The target is a DUF2911 domain-containing protein from a Chitinophagaceae bacterium.

Target sequence: MKKLLLFAAILFFCTDSFAQGGKRKSPHDTLTYANGVITYGRPYKHDRDIFGVLVKYGQVWRVGADEATTISFVKDASFGGQDIPAGTYTLFALVNPEEWTVILNTQLGQWGSFAYEKNKDKDIAHIKVKVQENEDVVEQLTISYDEDEQALIIEWDKVKVTVPLSFQTED

Starting binder: SVDVEEFERRVRERSFPRIYARILQKEIEDARRESAGLSPEAQEAEVERQAVKMMKMILQEIDIADQ

Modelled complex:
């Protein structure tokens, strides 16, 4: 009862803050690669324990900060061995100590992972990848595409995951 | 709880991005609508449960994005 009244008061105060607008807390980056675009927030480690503490195991994470990560394919792709049509998708990960499930979801415009459960029926891919441990810390979350390995690489702290990502070449 | 108190503190300090206020408000509205078939007491408990869950998620996301 008192908590619910308190929640209403909190929401009232938040409404009064509308004039300031929403503001990202982390840098936001756009990575353009030959076959598409990736947008994501790029938080820093800042002497924190990341996986298992800040990014909790067994929870879906937006692989970033602020707006959820998006990935675009200019043509049909093989993503973790699954055929994915050309388009733009939201990228999430279910994070566990030795394995991630990398998720593609067709609902765009998501902030964080807050609406993921309500949009879970829009998942089109669940790709399990093993966690690789880097010798050196990657201070800032980094997503890249490796042309030679034909793979999407996600790194932060000492964690690295690799998702096969290839495209058909047509002459 | 401690998570609710931290949430209140960030709201009072106006360090709380407007998007999170909208997210919490929408979750509360959805929870009320989806639990309309329950008794009033059961509905309020369910809405509180969903609101607290969302507050915890918001705090985690803010912590991920900032120091």
């Amino acid at each position: 009862m008192k908590k619910l009244l308190l929640f209403a008061a909190i929401l009232f105060f938040c409404t009064d803050s509308f004039a300031q607008g929403g503001k990202r807390k982390s840098p936001h980056d756009t990575l353009t690669y030959a076959n598409g675009v990736i947008t994501y927030g790029r938080p820093y480690k800042h002497d924190r324990d990341i996986f298992g503490v800040l990014v909790k195991y067994g929870q879906v994470w937006r692989v970033g900060a602020d707006e959820a990560t998006t990935i675009s394919f200019v043509k049909d792709a093989s993503f973790g061995g699954q055929d994915i049509p050309a388009g733009t998708y939201t990228l999430f990960a279910l994070v566990n100590p030795e394995e991630w499930t990398v998720i593609l979801n067709t609902q765009l415009g998501q902030w964080g992972s807050f609406a993921y459960e309500k949009n879970k029926d829009k998942d089109i891919a669940h790709i399990k990848v093993k966690v690789q441990e880097n010798e050196d810390v990657v201070e800032q979350l980094t997503i890249s595409y490796d042309e030679d390995e034909q793979a999407l690489i996600i790194e932060w702290d000492k964690v690295k995951v690799t998702v096969p990502l290839s495209f058909q070449t047509e002459d | 709880s401690v998570d609710v108190e931290e949430f209140e503190r960030r709201v009072r300090e106006r360090s709380f991005p407007r998007i999170y206020a909208r997210i919490l408000q929408k979750e509360i509205e959805d929870a009320r609508r989806e639990s309309a078939g329950l008794s009033p007491e059961a509905q309020e408990a369910e809405v509180e449960r969903q609101a607290v869950k969302m507050m915890k998620m918001i705090l985690q996301e803010i912590d991920i994005a900032d120091q």

All structures and changes in binding described here are computed, and none has been confirmed by measurement.

## Round 1: E8Q

Binder Glu8 rests against target Leu6. Which way, if any, would E8Q move predicted binding? Neither way, so the starting design remains the incumbent. Gln8 only grazes target Leu5, and the charge seems to matter little beside these nonpolar residues.

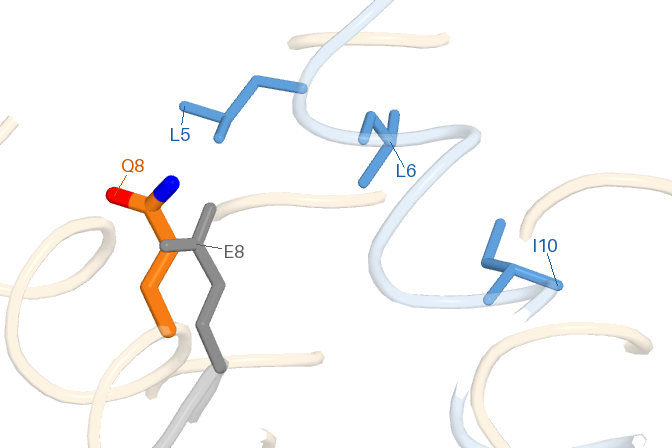
E8Q near target Leu5, Leu6 and Ile10, with the old side chain gray, the new one orange and target residues blue. Only one of the repeated predictions is pictured each time, with dashes for its possible hydrogen bonds; the discussion ignores those that don't recur across predictions.

## Round 2: E29D, E34D, Q67N

Binder Glu29 has no steady partner, Glu34 brushes target Lys118, and Gln67 hydrogen-bonds to target His46. Does shortening all three strengthen predicted binding? No, it stays about the same, and the incumbent stands. Neither aspartate holds a contact, while Asn67 bonds to the target's Lys25 backbone and, through its own backbone, to His46, perhaps an even exchange.

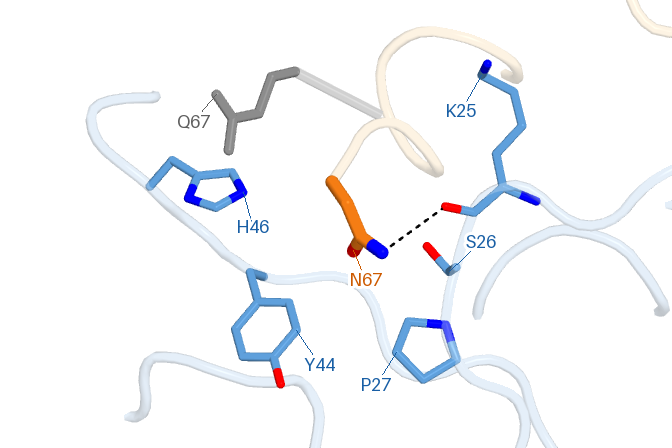
Q67N near target Lys25, Ser26 and His46, with the old binder laid onto the new pose.

## Round 3: E8Q, Q67N

Suppose E8Q and Q67N are combined, altering the residues that touch target Leu6 and His46. What happens to binding? Probably little, and neither is kept. Gln8 skims target Ala9, and Asn67 holds His46 through the binder backbone, a bond that needs no particular side chain.

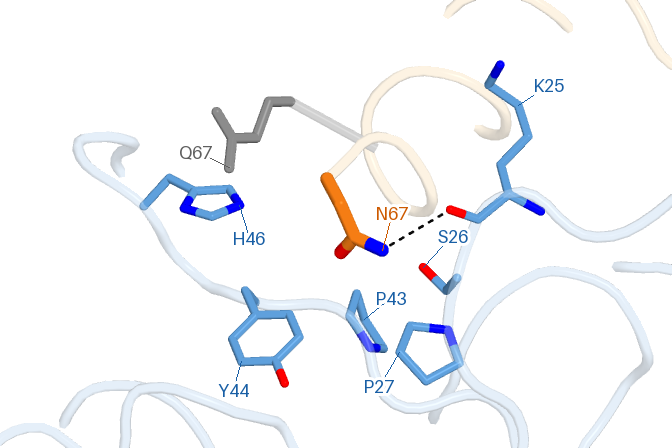
Q67N near target Tyr44 and His46, with the old binder overlaid on the new pose.

## Round 4: P17L, A21P

In the binder's second helix, Pro17 lies against target Lys25 and Ala21 against Cys14. Where would P17L with A21P take predicted binding? It stays put, as does the incumbent. Leu17 finds no lasting partner and Pro21 meets target Phe13. The pose shifts, and new salt bridges from binder Arg12 and Arg14 may offset packing lost along the first helix.

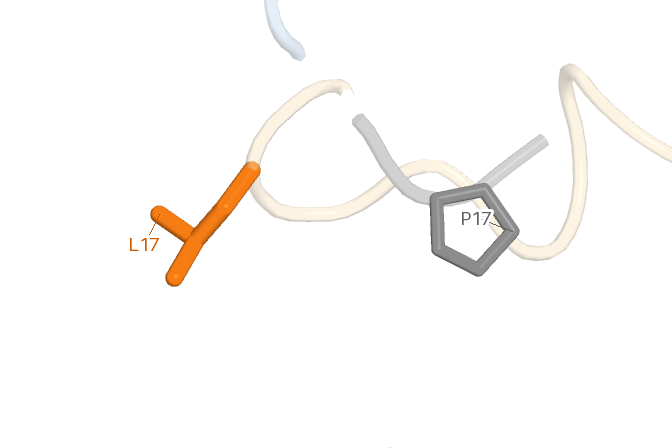
P17L with the old binder laid onto the new pose and no target residue close enough to draw.

## Round 5: I64Y

Ile64, in the binder's third helix, packs against target Leu54 and Val55. Does I64Y strengthen binding? Yes, the prediction improves, making this the incumbent. Tyr64 keeps Leu54 and reaches target Trp61, Arg62, Ala65 and Trp156, with hydrogen bonds to Trp61 and the Gly64 backbone. A larger ring with a polar tip plausibly suits this partly aromatic pocket in the current pose.

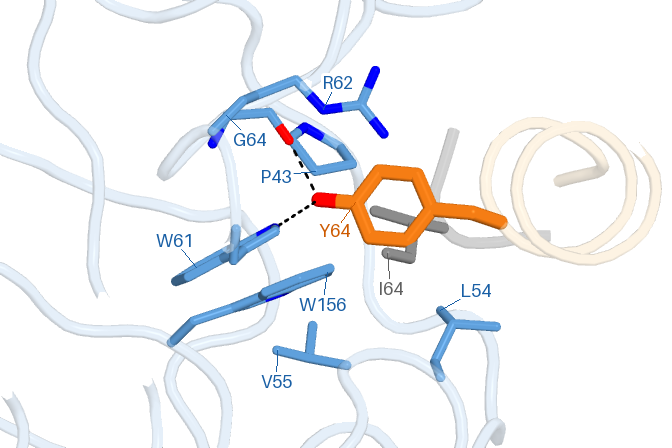
I64Y among target Leu54, Trp61, Arg62, Gly64 and Trp156.

## Round 6: R14S, Q67N

Binder loop residue Arg14 just reaches target Phe18. Gln67 now hydrogen-bonds to target Lys25, Ser26 and Tyr44 and leans on Pro43 and His46. Suppose R14S and Q67N are introduced: what follows? Predicted binding improves greatly, and both join the incumbent.

Ser14 has no steady contact, while Asn67 bonds through its backbone to His46 and rests on target Arg48. The pose shifts, with binder Ser15 bonding to the backbones of target Gly22 and Lys23, and Phe16 meeting target Arg24. Removing arginine may let the loop settle beside this basic stretch, but neither mutation is tested alone.

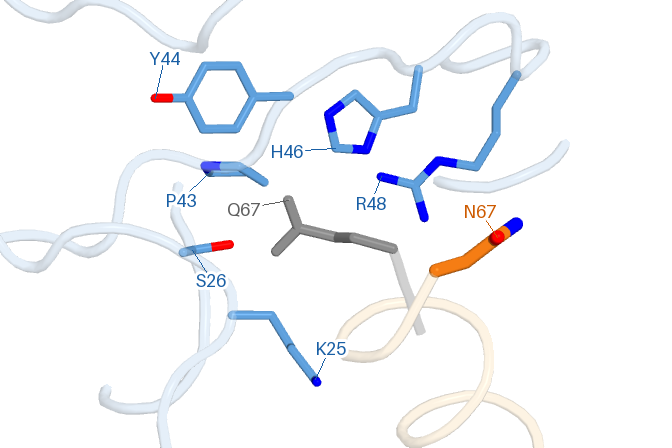
Q67N near target Lys25, Ser26, His46 and Arg48.

## Round 7: E8Q

Binder Glu8 now sits against target Phe13. How would E8Q move predicted binding in this setting? Hardly at all, so the incumbent is unchanged. Gln8 only brushes target Ala9, suggesting that the Phe13 contact contributes little.

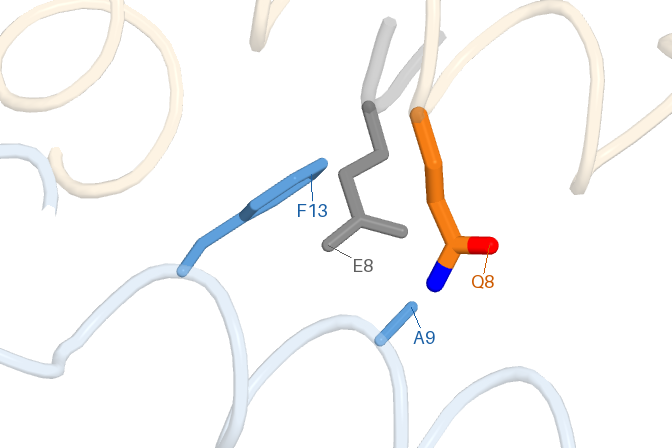
E8Q beside target Ala9 and Phe13.

## Round 8: E8K, V11Q

Binder Glu8 and Val11 both touch target Phe13, and Val11 also meets Phe18. Do E8K and V11Q strengthen binding? No, the prediction is about the same, and neither is retained. Both new residues keep Phe13, and Gln11 trades Phe18 for a hydrogen bond to target Ser17. This face appears tolerant even of charge reversal.

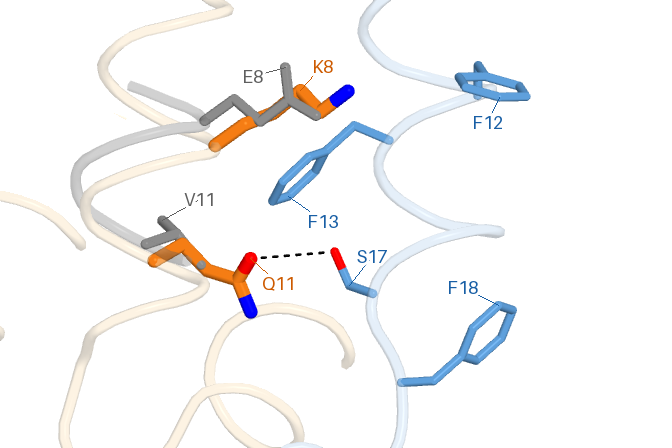
V11Q and E8K near target Phe13, Ser17 and Phe18.

## Round 9: F16H, R18K, R32E

Binder Phe16 packs against target Arg24, Asp66 and Trp111, Arg18 skims target residues 18 to 20, and Arg32 touches target Phe7. Suppose F16H, R18K and R32E are made together. How does binding respond? It probably weakens, so the incumbent stays. Of those partners, His16 keeps only Trp111, and Lys18 and Glu32 hold none. The smaller, more polar ring may fill the site poorly, though any of the three could be responsible.

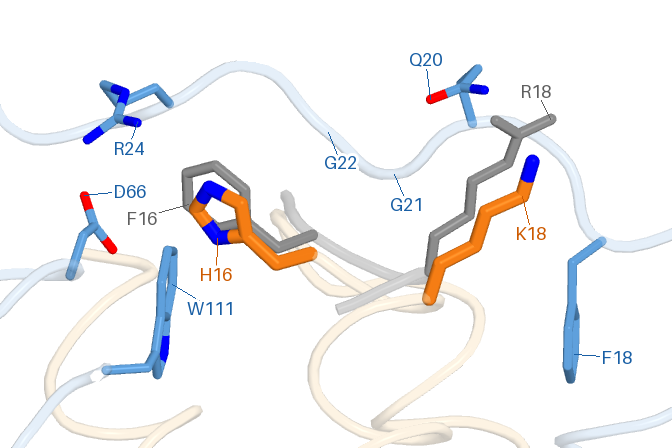
F16H and R18K near target Phe18, Arg24, Asp66 and Trp111.

## Round 10: R32K

Which way would R32K, at the binder residue touching target Phe7, move predicted binding? Neither way, and it is set aside. Lys32 keeps the charge but loses the contact, which therefore looks dispensable.

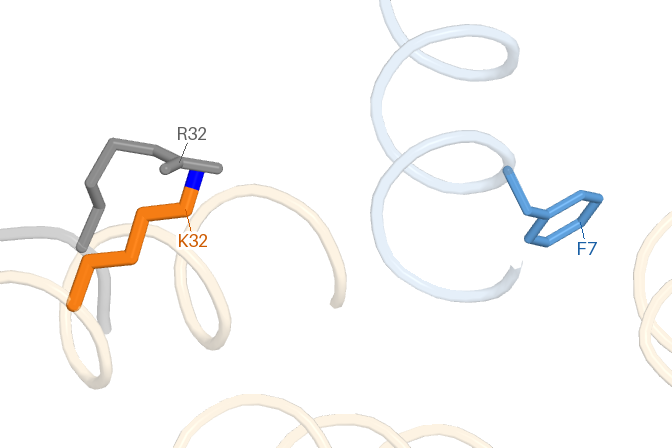
R32K near target Phe7.

## Round 11: E8Q, M54F, Y64I

Binder Glu8 touches target Phe13, Met54 lies on Phe114, and Tyr64 occupies the pocket by Trp61. Do E8Q, M54F and Y64I strengthen binding? Yes, it is predicted to improve, and all three enter the incumbent.

Gln8 meets target Ile10, Phe54 packs on Phe114, and Ile64 settles against target Pro43 and Leu54. In the shifted pose, binder Tyr20 regains Phe114 and Gln60 regains its bond to the Leu54 backbone. Aromatic packing around Phe114 may help, but no mutation can take sole credit. Tyrosine at 64 is apparently not essential in this context.

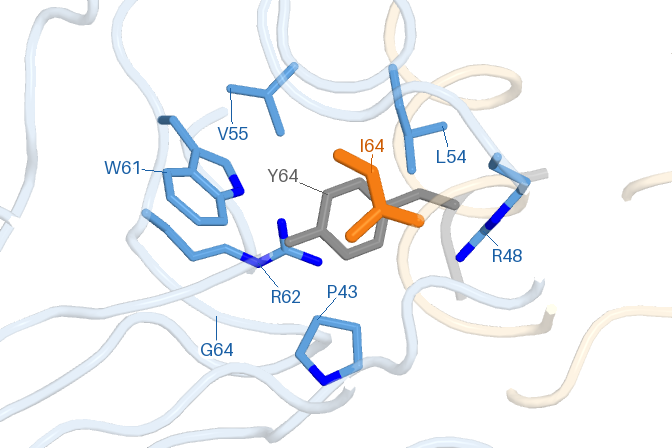
Y64I among target Pro43, Leu54, Val55 and Trp61.

## Round 12: F54V, D63Q, D66W

Binder Phe54 contacts target Phe114, the Asp63 backbone bonds to target Arg48, and Asp66 touches target Lys25 near the target's own Asp66. Suppose F54V, D63Q and D66W go in: what becomes of binding? It probably weakens sharply, and all are dropped. Gln63 keeps its bond and adds target Leu54, Trp66 lies against target His46 and Arg48, and the pose moves. Val54 scarcely reaches Phe114, a possible cause, although the bulky tryptophan could also contribute.

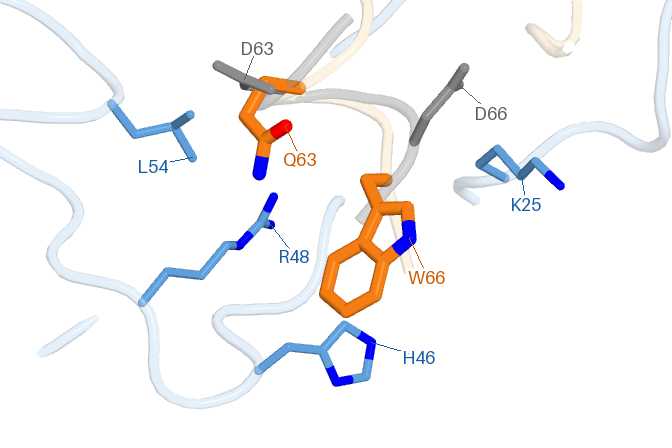
D66W and D63Q near target Lys25, His46, Arg48 and Leu54.

## Round 13: I23E, E44D, A65P

Binder Ile23 packs against target Trp111 and Phe114, Glu44 bonds to the target's Met1 backbone, and the Ala65 backbone bonds to target Ser26. Where would I23E, E44D and A65P send predicted binding? Steeply downward, leaving the incumbent in place. The complex cannot be modelled with confidence, so new contacts are unknown. A charge beside two aromatic rings could be costly, as could proline, which strains helices and lacks a backbone hydrogen-bond donor.

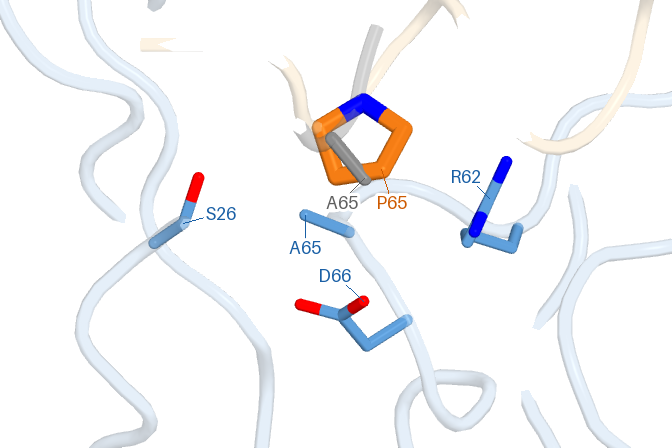
A65P near target Ser26, Arg62, Ala65 and Asp66.

## Round 14: S15P, F54L

Binder Ser15 hydrogen-bonds to the target's Lys23 backbone, and Phe54 rests on Phe114. Do S15P and F54L strengthen binding? No, it is predicted to be much weaker, and both are discarded. Leu54 still touches Phe114, while Pro15 lies along target Gly22 to Arg24 without the hydrogen bond. A stiffened loop may explain the shifted pose, but the leucine could share responsibility.

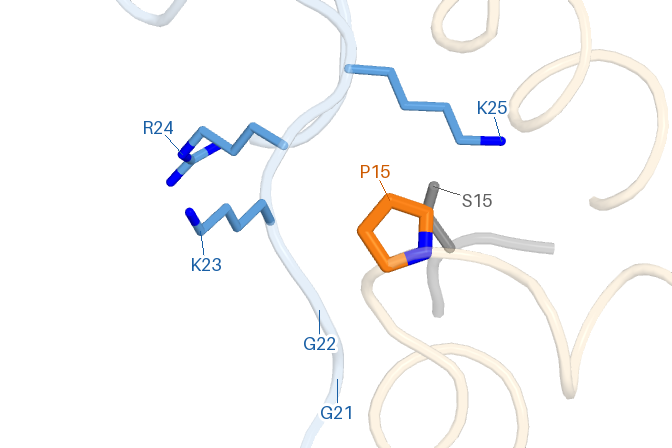
S15P beside target Gly22, Lys23 and Arg24.

## Round 15: I58Y

Binder Ile58 also packs on target Phe114, one helical turn from Phe54. Suppose I58Y is introduced: how does binding fare? It probably falls a long way, so isoleucine stays. Tyr58 touches Phe114, but the pose shifts and Phe54 loses that contact. The larger ring seems to crowd a shared surface.

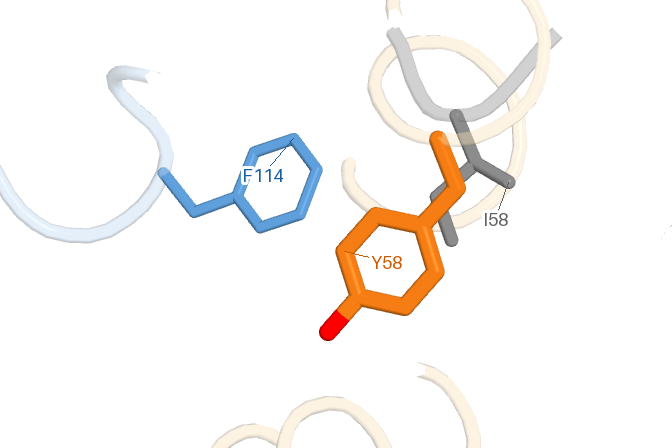
I58Y against target Phe114.

## Round 16: F7V, F54M

Binder Phe7 grazes target Leu11, and Phe54 sits on Phe114. Which way would F7V with F54M move predicted binding? Neither way, and the incumbent holds. Val7 brushes target Phe12, and Met54 keeps Phe114 despite a shift in pose. Long, flexible methionine appears an adequate substitute, so an aromatic ring alone may not explain round 11.

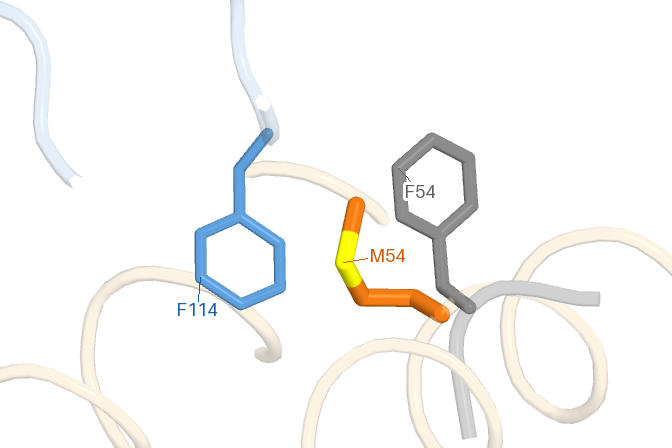
F54M against target Phe114.

## What the target wants

The best design comes from round 11 and is predicted to bind far better than the start. It carries E8Q, R14S, M54F and Q67N, with position 64 back at isoleucine.

Final binder: SVDVEEFQRRVRESSFPRIYARILQKEIEDARRESAGLSPEAQEAEVERQAVKFMKMILQEIDIADN

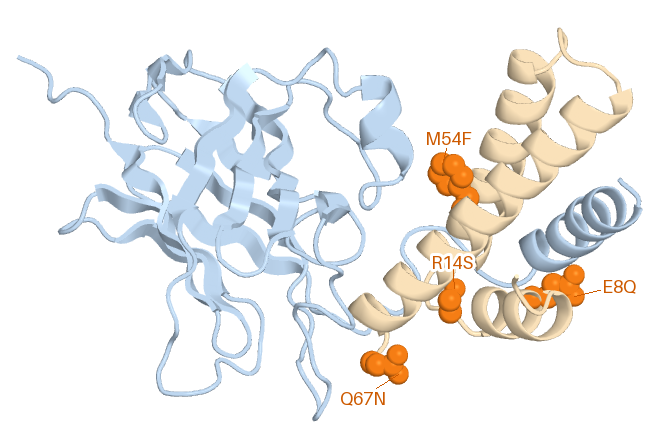
The final complex, with the target pale blue, the binder pale orange and side chains that differ from the start as orange spheres.

The predictions favor a closely fitted hydrophobic surface around target Trp111 and Phe114, built from binder Phe16, Ile19, Tyr20, Ile23, Met57, Ile58 and either phenylalanine or methionine at 54. Acidic residues border it: binder Glu27 and Asp30 pair with target Lys118, and Glu61 with target Arg62, though these bridges go untested.

The favored loop has serines at 14 and 15, with Ser15 bonding to the target backbone. At the binder's far end, Asp63, Ala65 and Asn67 make backbone bonds to target Arg48, Ser26 and His46, while position 64 suits isoleucine or tyrosine depending on context. Binder positions 7, 8, 11 and 32 appear tolerant.

The clearest thing the predictions argue against is tyrosine at 58. On weaker evidence from combined mutations, they also disfavor histidine at 16, charge at 23, valine or leucine at 54, tryptophan at 66, and proline at 15 or 65.